# Designing an antibody Fv against the SCART1 SRCR domain

The target is an SRCR domain of human scavenger receptor cysteine-rich domain-containing protein SCART1.

Target sequence: LRLREGQSRCDGRVEVSLDGVWGRVLDDAWDLRGAGVVCRQLGCRGAQQAYDAPAPSRGSVQVALSRVRCLGTETRLTQCNVSATLQEPAGTSRDAGVVCS

Starting Fv, numbered sequentially along its heavy (H:) and light (L:) chains: VH: QVQLVQSGSELKKPGASVKVSCKASGYNFTKRAIHWVRQAPGQGLEWMGWILHYFNLETYADDFKGRFVFSLDTSVSTAYLQISSLKAEDTAVYYCARRDYGAIALLYWGQGTLVTVSS VL: DIVMTQSPLSLPVTPGEPASISCKSSQSIFYSDKNKDYLAWYLQKPGQSPQLLIYWASDRLSGVPDRFSGSGSGTDFTLKISRVEAEDVGVYYCKQGGFYHAFGQGTKLEIK

Structure prediction before any mutation:
């Protein structure tokens, strides 16, 4: 789990590593519950914002997850209900972004 | 040191079910995905999908959504492929494989399990 | 889905001669997370499981002879064998994938 293209190590676009490969998290219903789990797992306290981040500006980064549903109480993203996708959704990117405290 | 050892060949009738096992050793089973690959007689390799305990996540290639189910038993470090409602076209060798993180490629392969479906 | 297309599908070779196998992807498989092409080459010898030869398009796995080399980027990739030996007989597959995986159709290399 890491944040990319943010102002600090505690904000930015969410990426996850699945089986040794880094990929994007696309989620059309990304919310503060998921953002809170991400922020806590990274040691960045709670989430102030969950937002739709732009896709990476250079090169292609593959999509790892297409849906993340957290209760908000989880300590690790691996405890949430997640889904993978085999191909990128058509149209506008909806990369998951966070701003942590 | 990483080893994947598969169960023996199976002979089944159409409509039956089969469960192929893949026992892993030499690494932390819960943190690595197990990939499944099919090879029909005289045909090429076909990636079926993968299962990863760490994320509680399963991914199936489109042609394998439905009758094909991956599962794990972490207490014995074993992955399973279950095929229900067997058809003659399911006759194939089924491989399990694991990726190497450095190479990001399927480095470790089981020996394959032949499943034959015939009347 | 990304389709991998190999050519030729059958490759008879005289021992000691070079061999070349082409693999083309339907879209770029270069990814910026590693700045690498996610392409691997496998050999399946008769009666055996597939074995990895080349990864990252051009990196030889430890223990693979120097006569094997991989090249290419983006969508066009090549596996070359500088001097074919009898032990090189089998079917060669390219495969792409980080999360989506696809094999080429295979190239059967045979000794004339």
């Amino acid at each position: 789990l890491r944040l990319r293209e943010g102002q600090s190590r505690c904000d930015g676009r969410v990426e996850v590593s699945l089986d040794g490969v880094w990929g994007r998290v696309l989620d059309d219903a990304w919310d503060l519950r998921g953002a809170g789990v991400v922020c806590r797992q990274l040691g960045c306290r709670g989430a102030q914002q969950a937002y739709d981040a732009p896709a990476p500006s250079r090169g292609s980064v593959q999509v790892a997850l297409s849906r993340v549903r957290c209760l908000g109480t989880e300590t690790r993203l691996t405890q949430c209900n997640v889904s993978a996708t085999l191909q990128e959704p058509a149209g506008t990117s909806r990369d998951a972004g966070v701003v942590c405290s | 040191q990483v080893q994947l050892v598969q169960s023996g060949s199976e002979l089944k009738k159409p409509g039956a079910s089969v469960k192929v096992s893949c026992k892993a050793s030499g690494y932390n089973f819960t943190k690595r995905a197990i990939h499944w690959v099919r090879q029909a007689p005289g045909q090429g390799l076909e990636w079926m999908g993968w299962i990863l305990h760490y994320f509680n996540l399963e991914t199936y290639a489109d042609d394998f959504k439905g009758r094909f189910v991956f599962s794990l038993d972490t207490s014995v470090s074993t992955a399973y492929l279950q095929i229900s409602s067997l058809k003659a076209e399911d006759t194939a060798v089924y491989y399990c494989a694991r990726r190497d993180y450095g190479a990001i490629a399927l480095l470790y392969w089981g020996q394959g399990t032949l499943v034959t479906v015939s009347s | 889905d990304i389709v991998m297309t190999q050519s030729p599908l059958s490759l008879p070779v005289t021992p000691g001669e070079p061999a070349s196998i082409s693999c083309k992807s339907s879209q770029s498989i270069f990814y910026s997370d590693k700045n690498k092409d996610y392409l691997a080459w496998y050999l399946q010898k008769p009666g055996q499981s597939p074995q990895l030869l080349i990864y990252w398009a051009s990196d030889r796995l430890s223990g693979v002879p120097d006569r094997f080399s991989g090249s290419g980027s983006g969508t066009d990739f090549t596996l070359k064998i500088s001097r074919v030996e009898a032990e090189d007989v089998g079917v060669y597959y390219c495969k792409q994938g980080g999360f989506y995986h696809a094999f080429g159709q295979g190239t059967k290399l045979e000794i004339k």

Structures and binding effects alike are computed predictions, not experimental measurements.

## The light-chain loops and their heavy-chain partners

The first step puts aspartate in place of H:Ala33 and tyrosine in place of L:Phe99. The alanine packs against target Asp19 and hydrogen-bonds to it through its backbone, while the phenylalanine covers Leu18, Val21 to Gly23 and Gln62 to Ala64 (unprefixed residues are the target's). The variant looks like a far worse predicted binder than the starting design, which remains the current lead. No reliable pose emerges. Placing one carboxylate beside another is a plausible cause, though the tyrosine may contribute.

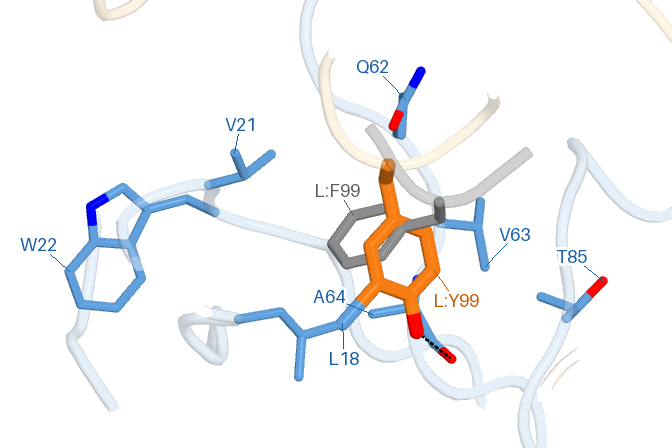
Tyrosine in place of L:Phe99 near Leu18, Val21 and Gln62, with the old side chain gray, the new one orange and target residues blue. Throughout, dashed lines are the polar contacts of just the one model drawn; the text follows the consensus of the predictions, so the two can differ.

Next comes aspartate in place of L:Ser32, which hydrogen-bonds to the backbone of Ser60. Predicted affinity shows no real departure from the current lead, which stays. Aspartate keeps the backbone-to-backbone bond, so the side chain probably matters little.

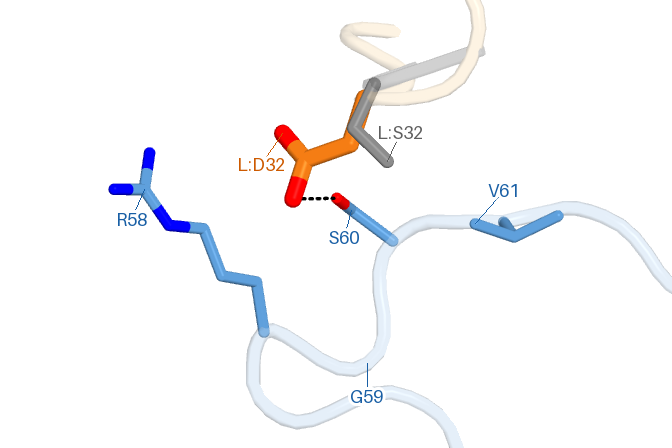
Aspartate in place of L:Ser32, near Arg58 and Ser60.

The third step tries threonine in place of L:Tyr31, which rests on Ser60 and Gln62, and tryptophan in place of L:Phe99 on the Val21 patch. Against the target, this form is predicted to perform worse than the current lead. Threonine makes no lasting contact, L:Ser32 loses its bonds to Ser60, and tryptophan touches fewer residues than phenylalanine did. The bulkier ring may fit poorly, but either replacement could be responsible.

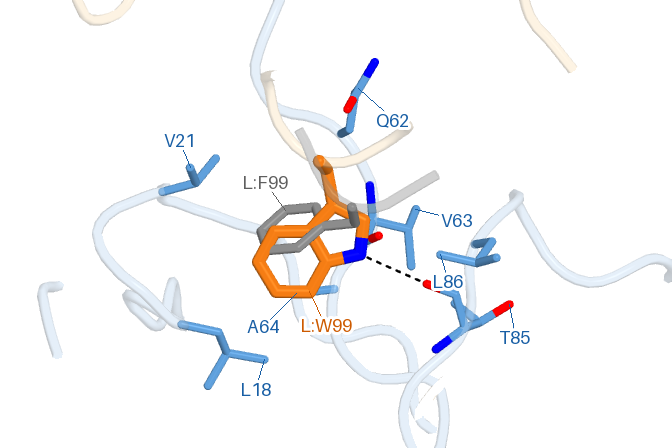
Tryptophan in place of L:Phe99, near Leu18, Val21, Gln62 and Ala64.

Step four pairs leucine in place of that same L:Phe99 with tyrosine in place of H:Phe55, which lies against Leu18 and Thr78. This binder is predicted to engage the target more tightly, and becomes the current lead. H:Tyr55 keeps its packing and adds a hydrogen bond to the Ser17 backbone. L:Leu99 retains Val21, Ala64 and the backbone bond to Gln62. The added bond could explain the gain, but so could a better fit for the smaller leucine.

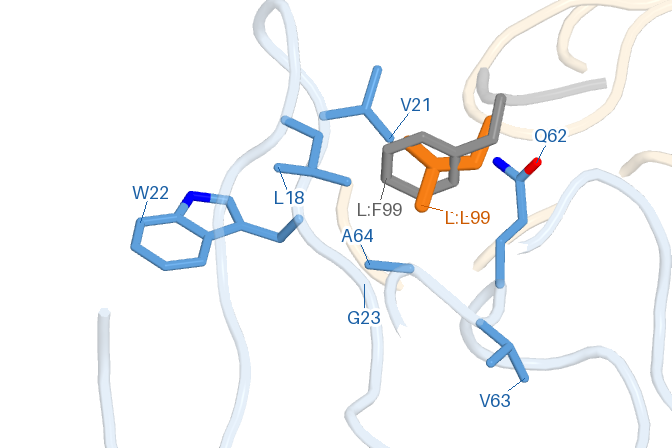
Leucine in place of L:Phe99, near Val21, Gln62 and Ala64.

## The Asp19 loop and the Gln62 side

Step five is arginine in place of H:Tyr101, which hydrogen-bonds to Asp19 and lies across it and Gly20. The variant looks like a far worse binder than the current lead in the prediction. Despite its complementary charge, arginine finds no stable contact, and H:Ile104 lets go of Gly20. The flat ring seems to supply a fit that charge cannot replace.

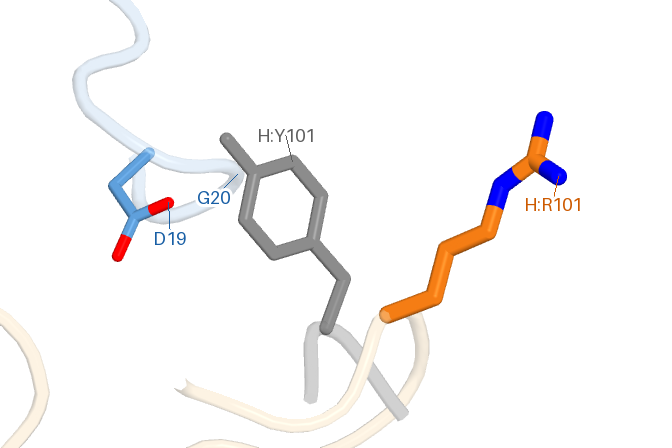
Arginine in place of H:Tyr101, near Asp19 and Gly20.

Step six brings glutamate in place of H:Tyr54, a hydrogen-bond partner of Arg76, and methionine in place of L:Tyr100. The latter tyrosine packs on Gln62 and Leu86 to Glu88, bonding to Gln62, Glu88 and the Val63 backbone. Computed affinity is about level with the current lead, which is kept. Both new residues only graze the target, while L:Gln96 gains a bond to Gln62. The contacts do not explain why losing so much costs so little.

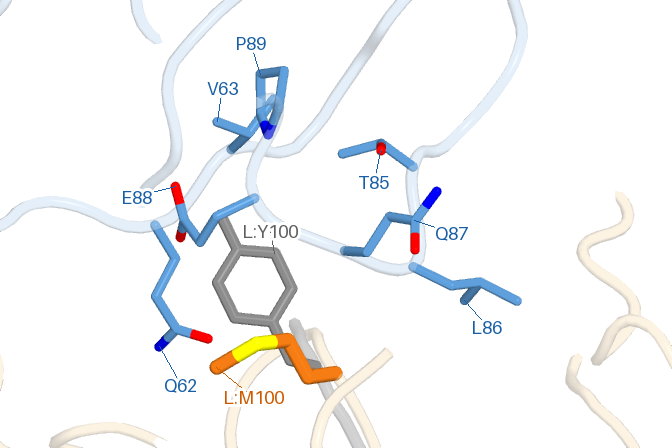
Methionine in place of L:Tyr100, near Gln62, Leu86 and Gln87.

Then come phenylalanine in place of L:Gln27, which has no steady contact, and glycine in place of L:Tyr31, now lying along Gly59 to Gln62. This form is predicted to perform on a par with the current lead and is not adopted. Phenylalanine stays clear of the target and glycine just brushes Ser60. A new salt bridge from L:Asp33 to Arg2, and L:Tyr38 packing on Gln62, may offset the missing ring.

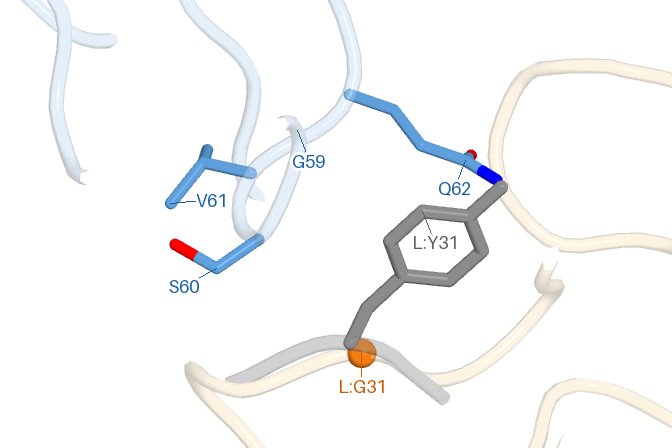
Glycine in place of L:Tyr31, beside Gly59 to Gln62.

Step eight uses glutamine in place of H:Tyr101, the ring over Asp19 and Gly20, and leucine in place of L:Asp33, which skims Val21, Trp22 and Ser60. The binder is expected to engage the target less tightly than the current lead does. Leucine packs on Trp22, but glutamine, like arginine before it, holds no contact. That repetition points toward the lost tyrosine, although removing an acid near Arg2 may also count.

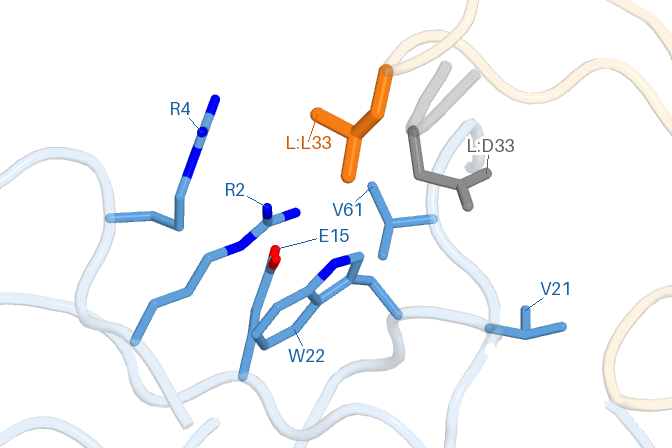
Leucine in place of L:Asp33, near Arg2, Val21 and Trp22.

Step nine places histidine in place of L:Phe30, which is only just in reach of Gly59, and serine in place of L:Tyr38, which packs on Val21. The variant looks like a better predicted binder and takes over as the current lead. Histidine merely grazes Ser60, and serine has no steady contact. However, L:Tyr31 now packs on Val21 and bonds to the Trp22 backbone, and L:Asp33 forms a salt bridge with Arg2. The benefit may be indirect, with the pair letting this loop settle differently.

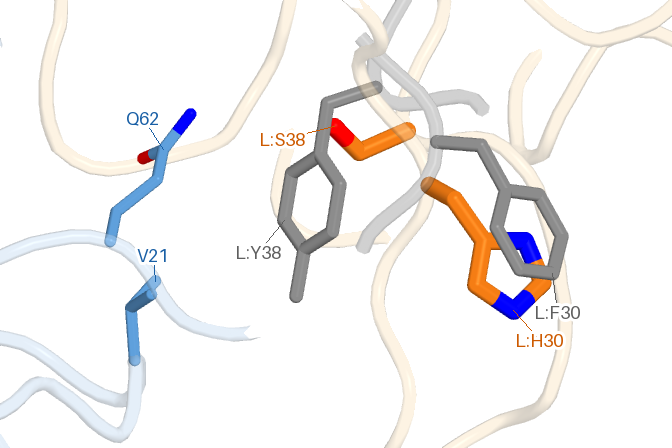
Serine in place of L:Tyr38 and histidine in place of L:Phe30, with Val21 and Gln62.

Step ten combines arginine in place of H:Tyr54, now marginally touching Arg76, with alanine in place of L:Tyr100, which spans Gln62 and Leu86 to Glu88. Predicted affinity declines steeply from the current lead. Arginine makes no lasting contact, alanine offers only a backbone bond to Gln62, and L:Asp1 loses Gln87. Alanine may be too small where methionine was tolerated, or arginine may be repelled by Arg76.

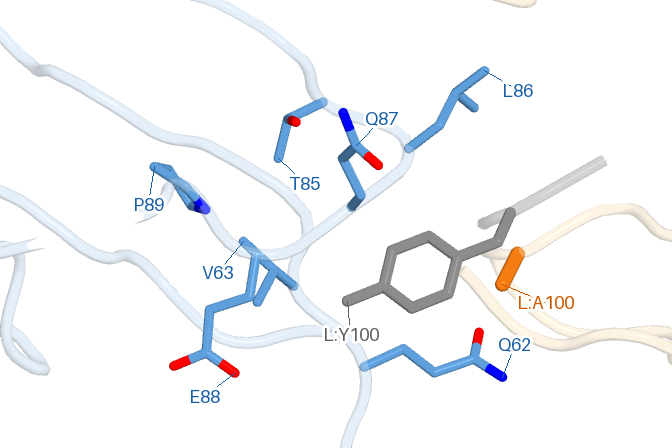
Alanine in place of L:Tyr100, near Gln62 and Leu86 to Glu88.

Step eleven has asparagine in place of the same L:Tyr100, and leucine in place of L:Ser32, which lightly touches Ser60 and Val61. This form performs worse than the current lead in the model. Leucine reaches Arg58, while asparagine hydrogen-bonds to Gln62 and the Leu86 backbone without reproducing the ring's packing. Position 100 may want a large, mostly nonpolar side chain, though no step changes it alone.

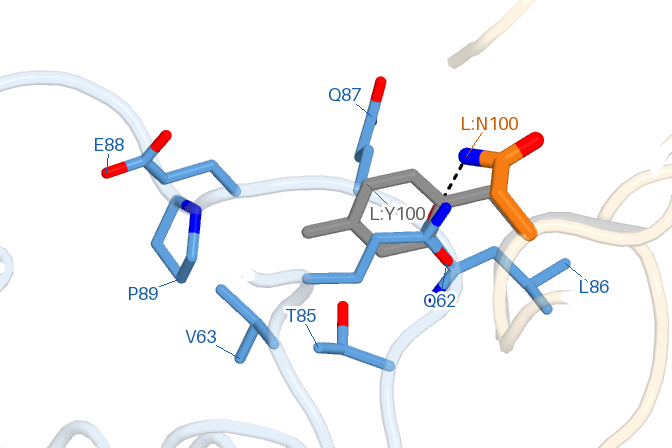
Asparagine in place of L:Tyr100, near Gln62 and Leu86.

## The heavy chain around Asp19 and Leu18

Step twelve puts lysine in place of H:Ala33, tucked against Asp19, and glutamine in place of H:Tyr54, at the edge of Arg76. The binder is predicted to engage the target far less tightly than the current lead does, and yields no trustworthy pose. Variants with either charge at H:33 have now fared this way, suggesting that space is the constraint, although each carried a second replacement.

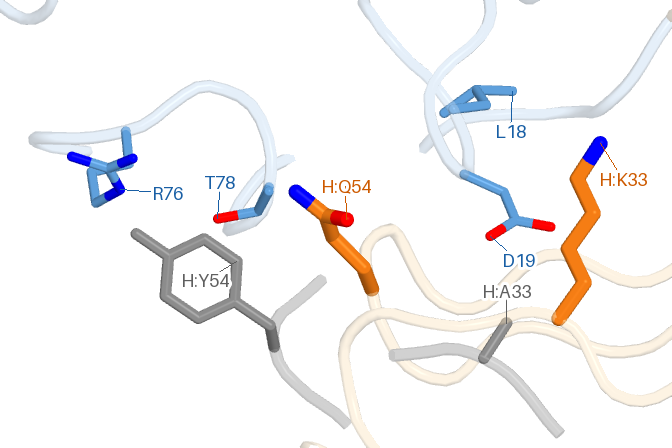
Lysine in place of H:Ala33 and glutamine in place of H:Tyr54, with Asp19, Arg76 and Thr78.

Step thirteen is asparagine in place of H:Arg99, the salt-bridge partner of Asp19. The variant looks like a far worse predicted binder than the current lead. Asparagine still hydrogen-bonds to Asp19, but the charge pairing is gone, as is the bond from H:Tyr101. A carboxylate this enclosed probably needs a positive partner.

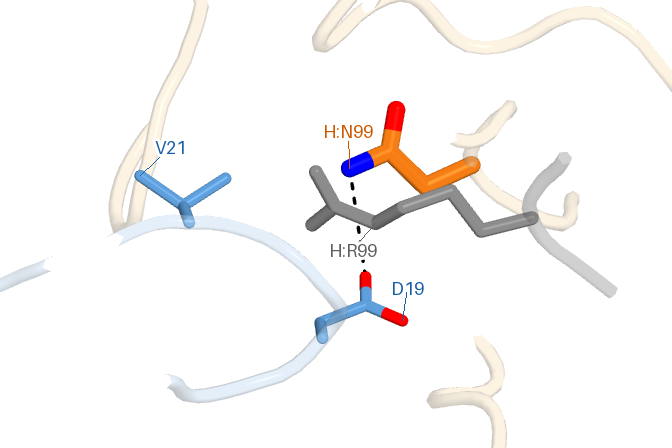
Asparagine in place of H:Arg99, near Asp19 and Val21.

Next is tyrosine in place of H:Leu57, which sits loosely by Leu18 and Val82. Computed affinity falls below that of the current lead. Tyrosine packs on Val82 and Ala84 and bonds to the Ala84 backbone, but H:Thr59 loses Ala84 and L:Asp1 loses a bond to Gln87. The ring may displace its neighbors more than it helps.

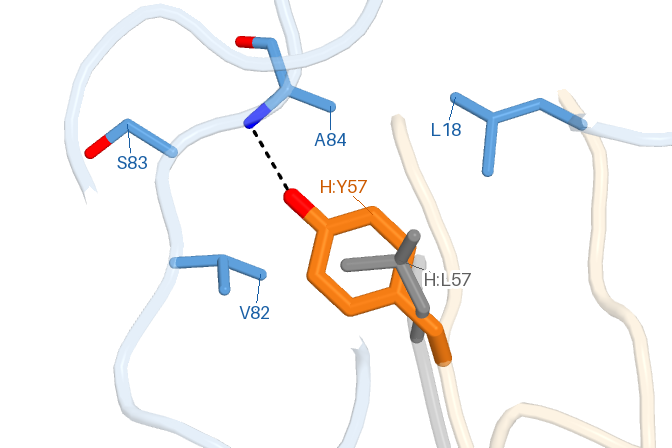
Tyrosine in place of H:Leu57, near Val82 and Ala84.

Step fifteen tries tryptophan in place of H:Tyr55, which packs on Leu18 and Thr78 and bonds to the Ser17 backbone. This form is predicted to perform better than the current lead, and replaces it. Tryptophan keeps those contacts and extends to Val16, Leu65, Leu77 and Val82. Its larger ring likely fills a hydrophobic hollow while still providing a hydrogen-bond donor.

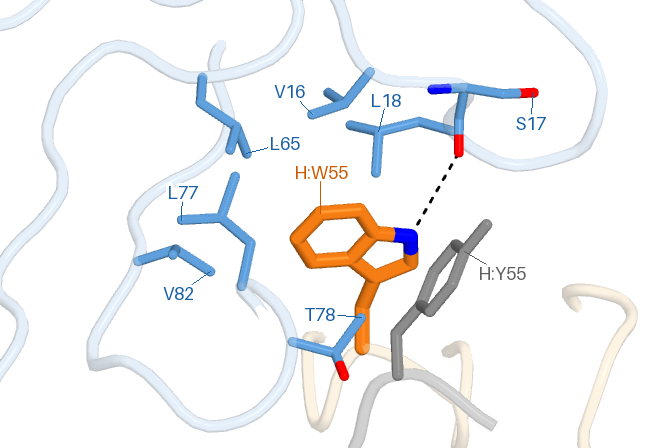
Tryptophan in place of H:Tyr55, among Val16, Ser17, Leu18, Leu65, Leu77, Thr78 and Val82.

## The whole interface

The best design carries H:Trp55, L:His30, L:Ser38 and L:Leu99. It is predicted to bind far better than the starting Fv, with a confidently modelled interface.

Its sequence: VH: QVQLVQSGSELKKPGASVKVSCKASGYNFTKRAIHWVRQAPGQGLEWMGWILHYWNLETYADDFKGRFVFSLDTSVSTAYLQISSLKAEDTAVYYCARRDYGAIALLYWGQGTLVTVSS VL: DIVMTQSPLSLPVTPGEPASISCKSSQSIHYSDKNKDSLAWYLQKPGQSPQLLIYWASDRLSGVPDRFSGSGSGTDFTLKISRVEAEDVGVYYCKQGGLYHAFGQGTKLEIK

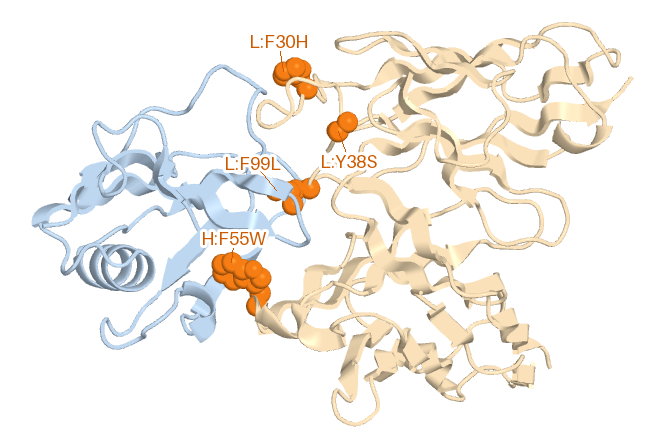
The final complex, with the target pale blue, the binder pale orange and side chains that differ from the start as orange spheres.

The predictions favor enclosing Asp19 with a positive H:Arg99, an aromatic H:Tyr101, a hydrogen-bonding H:His35 and a small H:Ala33. In the hydrophobic hollow beside Leu18, they favor a large ring at H:55 that can also donate a bond to the Ser17 backbone, with leucine next to it at H:57.

On the light chain, where the evidence comes mostly from paired replacements, they lean toward leucine at L:99 against Val21 and Ala64, and a large side chain at L:100 by Leu86. Histidine at L:30 with serine at L:38 is favored as a pair, accompanied by L:Tyr31 reaching Val21 and L:Asp33 reaching Arg2.

The predictions argue against losing the Asp19 salt bridge, giving up the ring at H:101 or putting tyrosine at H:57, and more tentatively against charged residues at H:33 and small ones at L:100.